The target is an ArsR family transcriptional regulator from Akkermansia.

Target sequence: MNRSAEIRLAILRDLAHVPDGLLRRDTDIRCRVQLQIVPSPSRAEIEAELKELDALRLITGISNKVTGEMRWRITDAGQAELSNQ

Starting antibody Fv, with each chain numbered sequentially: VH: QVQLVESGGGVVRPGRSLRLSCAASGFTFSDYGMNWVRQAPGKGLEWVAYISVGSNLEYYRDSVKGRFTISRDDSKNTLYLQMNSLRTEDTAVYYCARQVLKLGPKYGYEEYLDVWGLGTTVTVSS VL: DIVMTQSPLSLSVTPGEPASISCRSSQSLVPSIGKSPLDWYLQKPGHSPQLLIYLLSKRFSGVPDRFSGSGSGTEYTLKISRVEAEDVGVYYCMQRFQRPDTFGQGTKLEIK

The two are predicted to dock like this:
């Protein structure tokens, strides 16, 4: 499994555990993913994979207008992709 | 009254540039993702580009990647499309469209284009 | 890219009669969970497009209940139970299952 795929899978697993109706901040996702992967991925690496997962419609998110911070949730397609692992 | 009005279209030769604007009124522009969708003469609709709330995400159809740049200025309630290296196949009416995102239960979400602009015409010909 | 193919490309309907417009996708739009992300738009003559149906079968606000959407797999249908003069225009399906979002080529509805 290449590094990009490893990071994407860690993001999907983290988001799969978020309770219905809640979104997870990208800073919280980053902290959890950084603890799971060796060597620890940079902020830039994780942000790139979040954008790619959104482009694939495996996650969806909203931006805070004031701070610019993204908040994310897994989609039905993301759950299906995770179930295929 | 919710309204989107495009401007900046015109007639240009291939290889030239144009910048389209989409002025928003009657709603909080900064709360919505925005799209450009085009329609070639006598043809159907074709999605061109998307920009998220806060400009964190930008997506383009493959045929315009590297040539077109979507951007927004929330302080001016305006969406932009910078079109460089224009080709004859870029000839179309260009619409801006407001995107709604609603998060549903059980990992569901809904996206749709609920408000469309009036359109501005771009003609690329020699 | 997912190709969306509409049929018929044109139809002429007597007011008060039903109309049916089909949209076929080049691959299944059925998600593992939930409804197919397939929308329908109407472009009236001289106007910009307007949303009718989203997420397979949900009517957008203000859209009359004579409009309904259905389908599964690769086959999708917009039905108008009783066509009215205001329904004239070009109808487009659009998929949001896989990027890029793609539209069908359009179906022109006219009144006889």
């Amino acid at each position: 499994m290449n590094r990009s795929a490893e990071i994407r899978l860690a993001i999907l697993r983290d988001l799969a555990h978020v309770p219905d109706g809640l979104l997870r901040r990208d800073t919280d996702i980053r902290c959890r993913v950084q603890l799971q992967i060796v060597p620890s991925p940079s902020r830039a690496e994780i942000e790139a994979e979040l954008k790619e997962l959104d482009a694939l419609r495996l996650i969806t998110g909203i931006s805070n207008k004031v701070t610019g911070e993204m908040r994310w949730r897994i989609t039905d397609a993301g759950q299906a992709e995770l179930s295929n692992q | 009254q919710v309204q989107l009005v495009e401007s900046g279209g015109g007639v240009v030769r291939p290889g030239r540039s144009l910048r389209l604007s989409c002025a928003a009124s009657g709603f909080t522009f900064s709360d919505y993702g925005m799209n450009w969708v085009r329609q070639a003469p006598g043809k159907g609709l074709e999605w061109v580009a998307y920009i998220s709330v806060g400009s964190n995400l930008e997506y383009y159809r493959d045929s315009v990647k590297g040539r077109f740049t979507i951007s927004r200025d929330d302080s001016k309630n305006t969406l932009y499309l910078q079109m460089n290296s224009l080709r004859t196949e870029d000839t179309a009416v260009y619409y801006c469209a407001r995107q709604v995102l609603k998060l549903g239960p059980k990992y569901g979400y809904e996206e749709y284009l609920d408000v469309w602009g009036l359109g501005t015409t771009v003609t690329v010909s020699s | 890219d997912i190709v969306m193919t509409q049929s018929p490309l044109s139809l002429s309907v007597t007011p008060g009669e039903p109309a049916s417009i089909s949209c076929r996708s080049s691959q299944s739009l059925v998600p593992s969970i939930g409804k197919s992300p397939l929308d329908w738009y109407l472009q009236k003559p001289g106007h910009s497009p307007q949303l009718l149906i989203y997420l397979l079968s949900k009517r957008f606000s203000g859209v009359p209940d004579r409009f309904s959407g259905s389908g599964s797999g690769t086959e999708y249908t917009l039905k108008i139970s009783r066509v009215e003069a205001e329904d004239v225009g070009v109808y487009y399906c659009m998929q949001r299952f896989q990027r890029p979002d793609t539209f069908g080529q359009g179906t022109k509805l006219e009144i006889k």

All structures and binding outcomes described here are computed rather than measured.

## Mutant 1: heavy-chain Y109W

Heavy-chain Y109, in CDR-H3, rests against target T60 and T75. With Y109W, the binder is predicted to bind far less readily than the starting design, which remains the current lead. The mutant cannot be placed reliably on the target, so the cause is uncertain, though the larger indole ring may not fit.

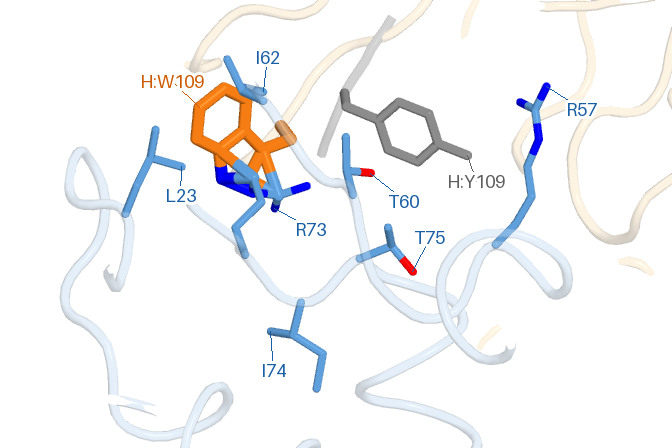
Heavy-chain Y109W is shown near target T60 and T75, with the old side chain gray, the new one orange and target residues blue. The close-ups each come from a single predicted structure, whose polar contacts are dashed; a bond that most other predictions lack is treated as absent in the text.

## Mutant 2: heavy-chain Y59N

Heavy-chain Y59, in CDR-H2, lies against target D54 and A55 and hydrogen-bonds to D54 and the backbone of K51 and A55. The binder bearing Y59N is predicted to fall far short of the current lead. No dependable binding geometry emerges. Asparagine is polar but probably too short to reach this helix as tyrosine does.

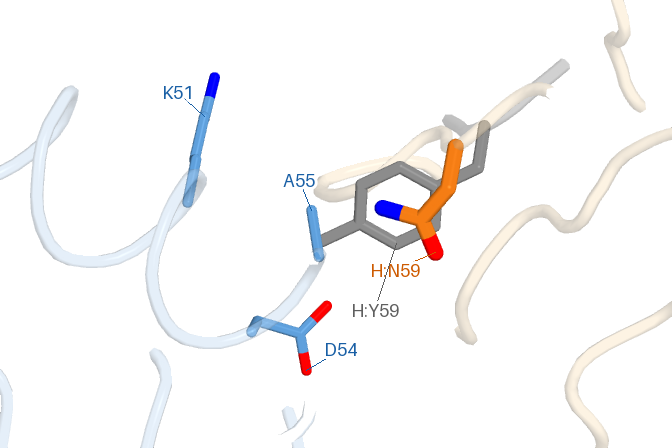
Heavy-chain Y59N is shown with target K51, D54 and A55.

## Mutant 3: heavy-chain Y107D, light-chain S32E

Heavy-chain Y107, in CDR-H3, covers target I74, T75, D76 and Q79, hydrogen-bonding to Q79 and, backbone to backbone, to D76. Light-chain S32, in CDR-L1, grazes target D76 and A80. The Y107D/S32E mutant's modelled binding is far below that of the current lead. Its placement is uncertain, but both new carboxylates could be repelled by target D76.

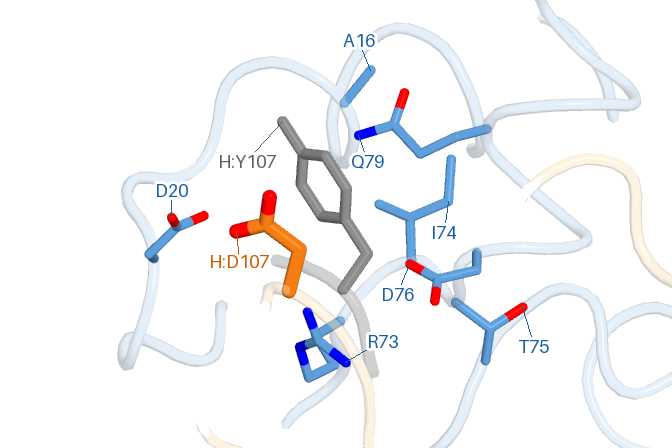
Heavy-chain Y107D is shown with target I74, T75, D76 and Q79.

## Mutant 4: heavy-chain Y59R and Y107F

Heavy-chain Y59R replaces the ring beside target D54 and A55, while Y107F removes the hydroxyl near target Q79. According to the model, the pair probably lowers affinity greatly. No reliable complex is obtained, and the loss cannot be assigned to either substitution alone.

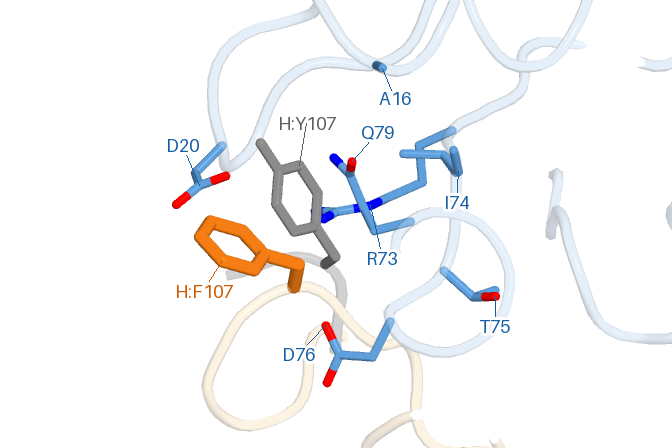
Heavy-chain Y107F is shown with target I74, D76 and Q79.

## Mutant 5: heavy-chain N56K, light-chain R96L

Heavy-chain N56, in CDR-H2, hydrogen-bonds to target S63 and touches M70. Light-chain R96, in CDR-L3, bonds to target R57 through its own backbone. For N56K with R96L, the prediction is much improved binding, and this mutant becomes the current lead.

Heavy-chain K56 lies along target G68 and M70 and hydrogen-bonds to the G68 backbone, while light-chain L96 keeps the bond to R57. Lysine's reach may help, as may removing a positive charge near R57, but the effects are not separated.

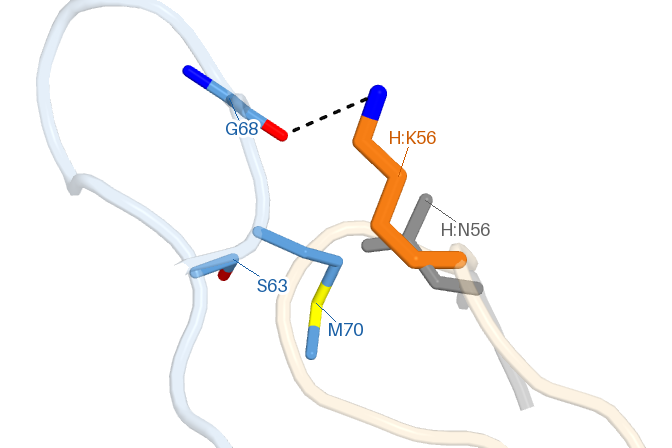
Heavy-chain N56K is shown with target S63, G68 and M70.

## Mutant 6: light-chain D101E

Light-chain D101, in CDR-L3, forms a salt bridge with target R57. With D101E, the binder is expected to bind far less readily than the current lead. The bridge survives, but heavy-chain Y109 loses contact with R57, and light-chain R99 trades its backbone bond to target A55 for a salt bridge with D54. The extra methylene group may displace its neighbours.

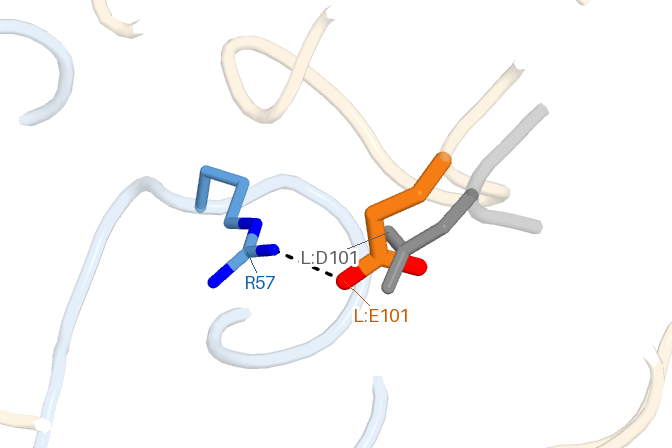
Light-chain D101E is shown with target R57.

## Mutant 7: heavy-chain G108S and Y109K

In CDR-H3, the backbone of heavy-chain G108 bonds to target R73, and heavy-chain Y109 now touches target R57 and T75. The binder bearing G108S and Y109K is predicted to outperform the current lead, and replaces it.

Heavy-chain S108 keeps the backbone bond, and K109 touches and hydrogen-bonds to target T60. Heavy-chain L101 and L103 also gain contact with T60, although some contacts with target D20, L23 and R73 are lost. A closer fit around T60 may outweigh the cost of placing lysine near the positive R57, but neither substitution is tested alone.

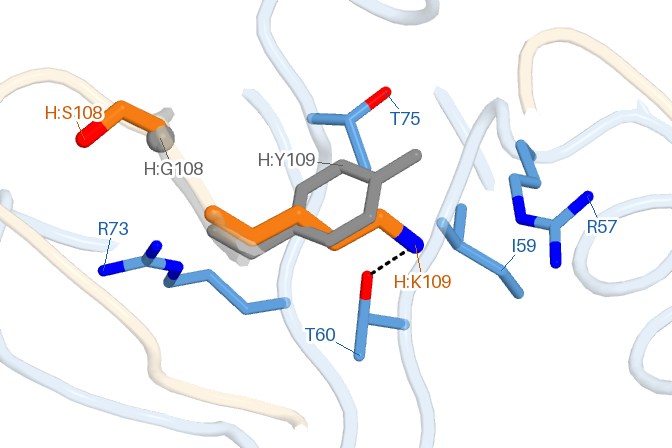
Heavy-chain G108S and Y109K are shown with target R57, T60 and R73.

## Mutant 8: heavy-chain D31K, light-chain I33H

Heavy-chain D31, in CDR-H1, forms a salt bridge with target K65, and light-chain I33, in CDR-L1, only brushes target D76. The D31K/I33H mutant's computed binding falls far behind that of the current lead. The histidine settles against D76, but the new lysine sits near K65. Turning attraction into repulsion is a plausible cause, though the histidine may contribute.

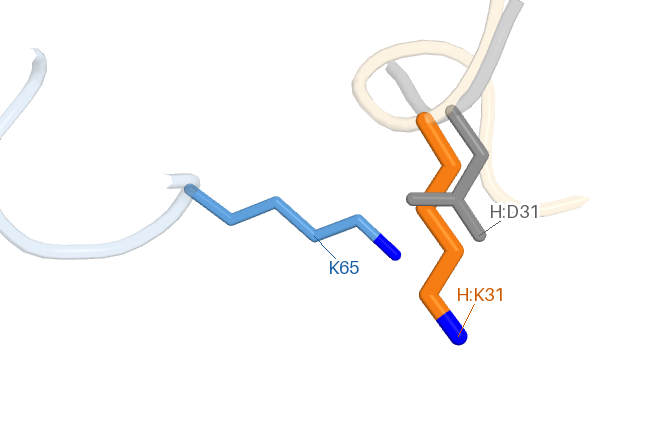
Heavy-chain D31K is shown with target K65.

## Mutant 9: light-chain R99E and D101W

Light-chain R99, in CDR-L3, lies against target A55 and R57 and shares a backbone hydrogen bond with A55. Light-chain D101 pairs with the charge of R57. The model suggests that R99E with D101W sharply lowers affinity. No trustworthy arrangement is found; perhaps an acid at position 99 cannot replace the lost salt bridge, or tryptophan crowds the site.

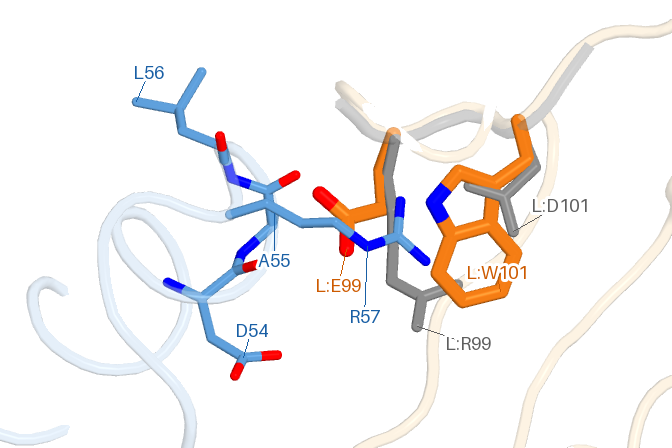
Light-chain R99E and D101W are laid onto the earlier design's pose beside target A55 and R57.

## Mutant 10: heavy-chain Y107Q

In the current lead, heavy-chain Y107 covers target I74, T75, D76 and Q79 and bonds to the backbone of V18 and D76. For Y107Q, the prediction is greatly weakened binding. Glutamine retains contact only with I74 and T75 and loses those hydrogen bonds. A flexible amide apparently cannot fill the surface that the phenol ring spans.

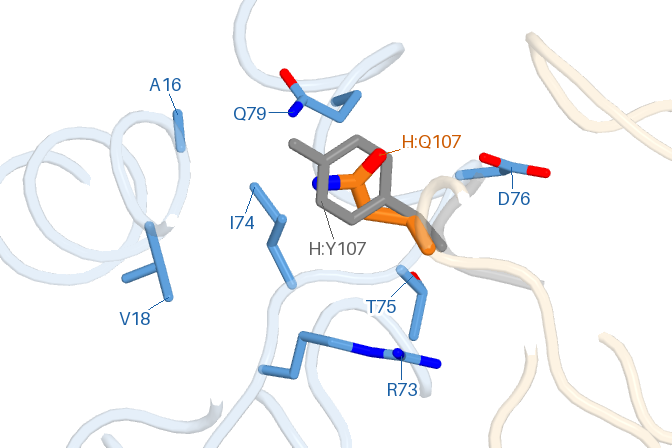
Heavy-chain Y107Q is shown with target V18, I74, T75, D76 and Q79.

## Mutant 11: heavy-chain Y107T, light-chain L96D

Heavy-chain Y107T replaces the same ring, and light-chain L96D changes a residue whose backbone bonds to target R57. So altered, the binder is predicted to bind far less readily than the current lead.

Threonine still touches target I74, T75, D76 and Q79 and bonds to D76, but not to V18. The aspartate keeps the backbone bond, while contacts loosen elsewhere at target R57, T60 and W72. Touching the same residues with a smaller side chain may not suffice, though either substitution could be responsible.

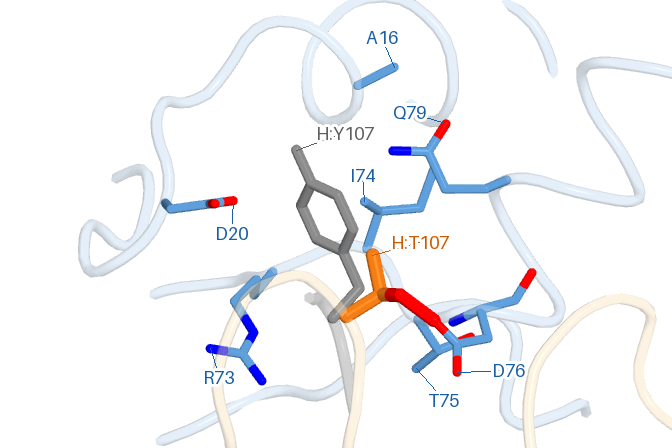
Heavy-chain Y107T is shown with target I74, T75, D76 and Q79.

## Mutant 12: heavy-chain K56L, light-chain L96G

Heavy-chain K56 engages target G68 and M70, and light-chain L96 bonds to target R57. The binder bearing K56L and L96G is computed to underperform the current lead by a wide margin. The new leucine touches M70 but loses G68, whose backbone its side chain cannot hydrogen-bond. Glycine preserves the R57 bond but may make CDR-L3 too flexible, so both changes could matter.

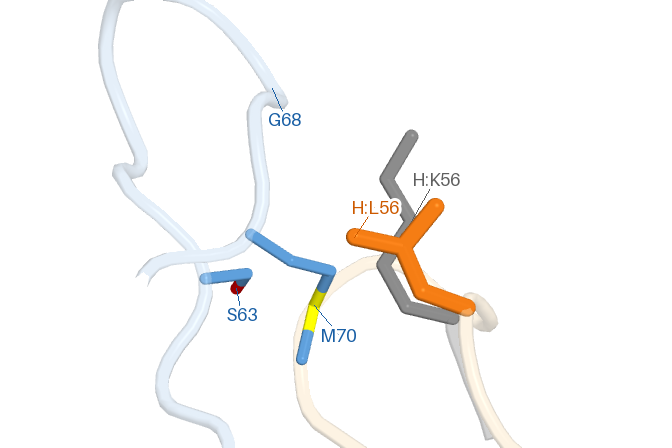
Heavy-chain K56L is shown with target S63, G68 and M70.

## Mutant 13: heavy-chain G104S, light-chain L96M

Heavy-chain G104, in CDR-H3, and light-chain L96 use their backbones to bond to target R73 and R57, respectively. The G104S/L96M mutant's predicted binding is much poorer than that of the current lead. Both bonds persist and methionine adds contact with R57, while other binder residues lose packing against target L56, R57 and W72. These changes do not clearly explain so large a drop.

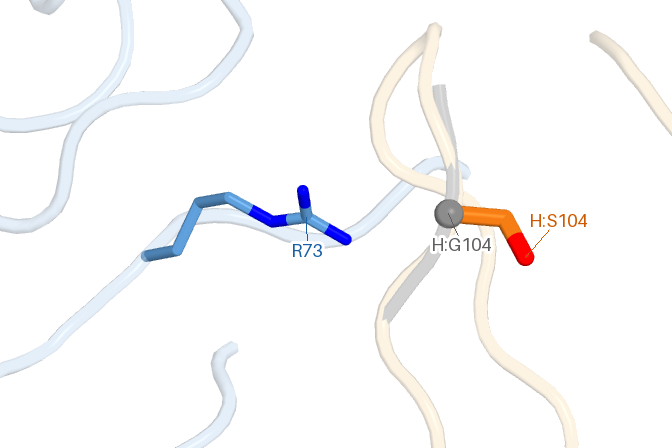
Heavy-chain G104S is shown with target R73.

## Mutant 14: heavy-chain Y59F and S108T

Heavy-chain Y59 hydrogen-bonds to target D54 and the K51 backbone, and heavy-chain S108 bonds through its backbone to target R73. By the model's estimate, Y59F with S108T probably reduces affinity substantially. Phenylalanine rests on target K51, D54 and A55 without hydrogen bonds, and threonine keeps the R73 bond. The missing hydroxyl is a likely cause, although threonine's branching may also strain CDR-H3.

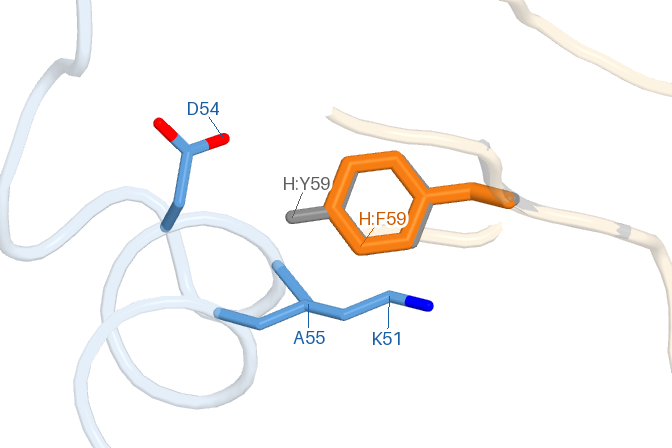
Heavy-chain Y59F is shown with target K51, D54 and A55.

## Mutant 15: light-chain P31I

Light-chain P31, in CDR-L1, touches target D76. For P31I, the prediction is improved binding, and the mutant becomes the current lead. Isoleucine reaches target A77 as well as D76. Light-chain K35 gains a salt bridge with D76 and heavy-chain Y107 bonds to the target D20 backbone, while light-chain S32 loses its bond to D76. Added hydrophobic contact and a small loop adjustment probably account for the gain.

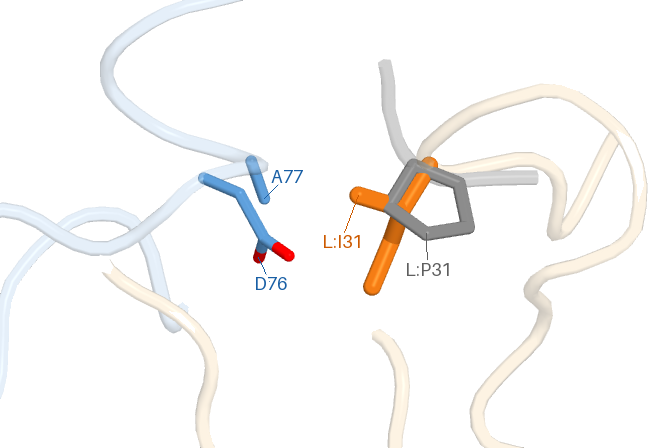
Light-chain P31I is shown with target D76 and A77.

## Mutant 16: light-chain R99Y

Light-chain R99 lies against target A55 and R57, close to the latter's positive charge. With R99Y, the binder is predicted to bind about as before, and the current lead is retained. Tyrosine keeps the packing and the backbone bond to A55 and adds a hydrogen bond to R57. The shared contacts may matter more here than relief of the charge repulsion.

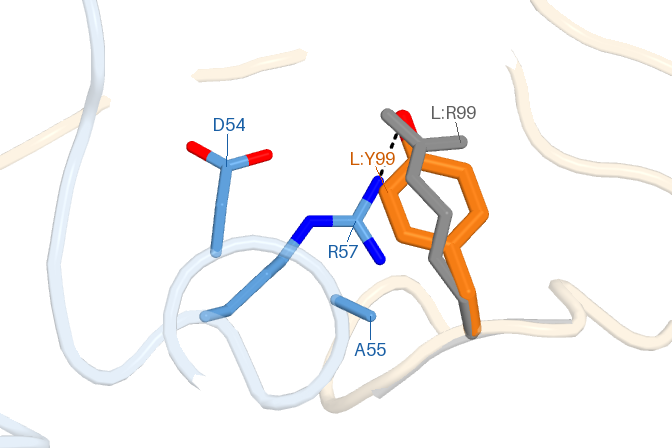
Light-chain R99Y is shown with target D54, A55 and R57.

## The final design and what the target favors

The best design carries heavy-chain N56K, G108S and Y109K with light-chain P31I and R96L, and is predicted to bind far better than the start.

Final sequence: VH: QVQLVESGGGVVRPGRSLRLSCAASGFTFSDYGMNWVRQAPGKGLEWVAYISVGSKLEYYRDSVKGRFTISRDDSKNTLYLQMNSLRTEDTAVYYCARQVLKLGPKYSKEEYLDVWGLGTTVTVSS VL: DIVMTQSPLSLSVTPGEPASISCRSSQSLVISIGKSPLDWYLQKPGHSPQLLIYLLSKRFSGVPDRFSGSGSGTEYTLKISRVEAEDVGVYYCMQLFQRPDTFGQGTKLEIK

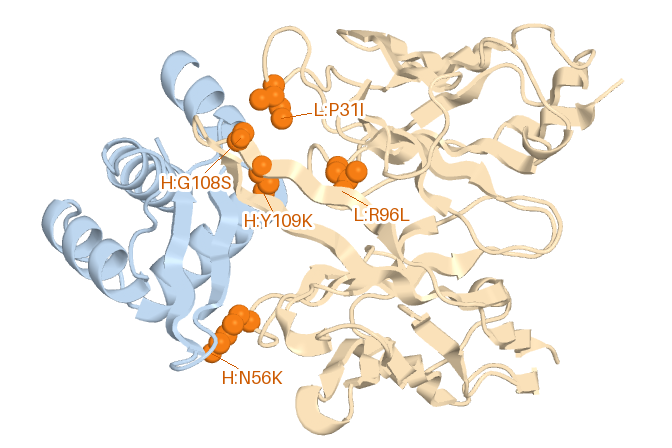
The final complex is shown with the target pale blue, the binder pale orange and side chains that differ from the start as orange spheres.

On the heavy chain, the predictions favor tyrosine at 59, against target K51, D54 and A55, and at 107, across target I74 to D76 and Q79. Each combines broad packing with hydrogen bonding. They also favor lysine at 56, reaching target G68, and serine at 108 together with lysine at 109, beside target R73 and T60. Heavy-chain L57, L101 and L103 supply hydrophobic packing, although alternatives are untested.

On the light chain, the predictions favor isoleucine at 31, against target D76 and A77, and leucine at 96, though that position is only ever changed alongside another. Position 99 accepts arginine or tyrosine. Complementary charges complete the interface: heavy-chain D31 meets target K65, light-chain D101 and heavy-chain E111 meet target R57, and light-chain K35 meets target D76.

The predictions disfavor replacing either key tyrosine, putting tryptophan at heavy-chain 109, or lengthening light-chain D101 even to glutamate. With less certainty, because the evidence comes from paired substitutions, they also argue against a positive charge facing target K65, acids near target D76, and a side chain at heavy-chain G104.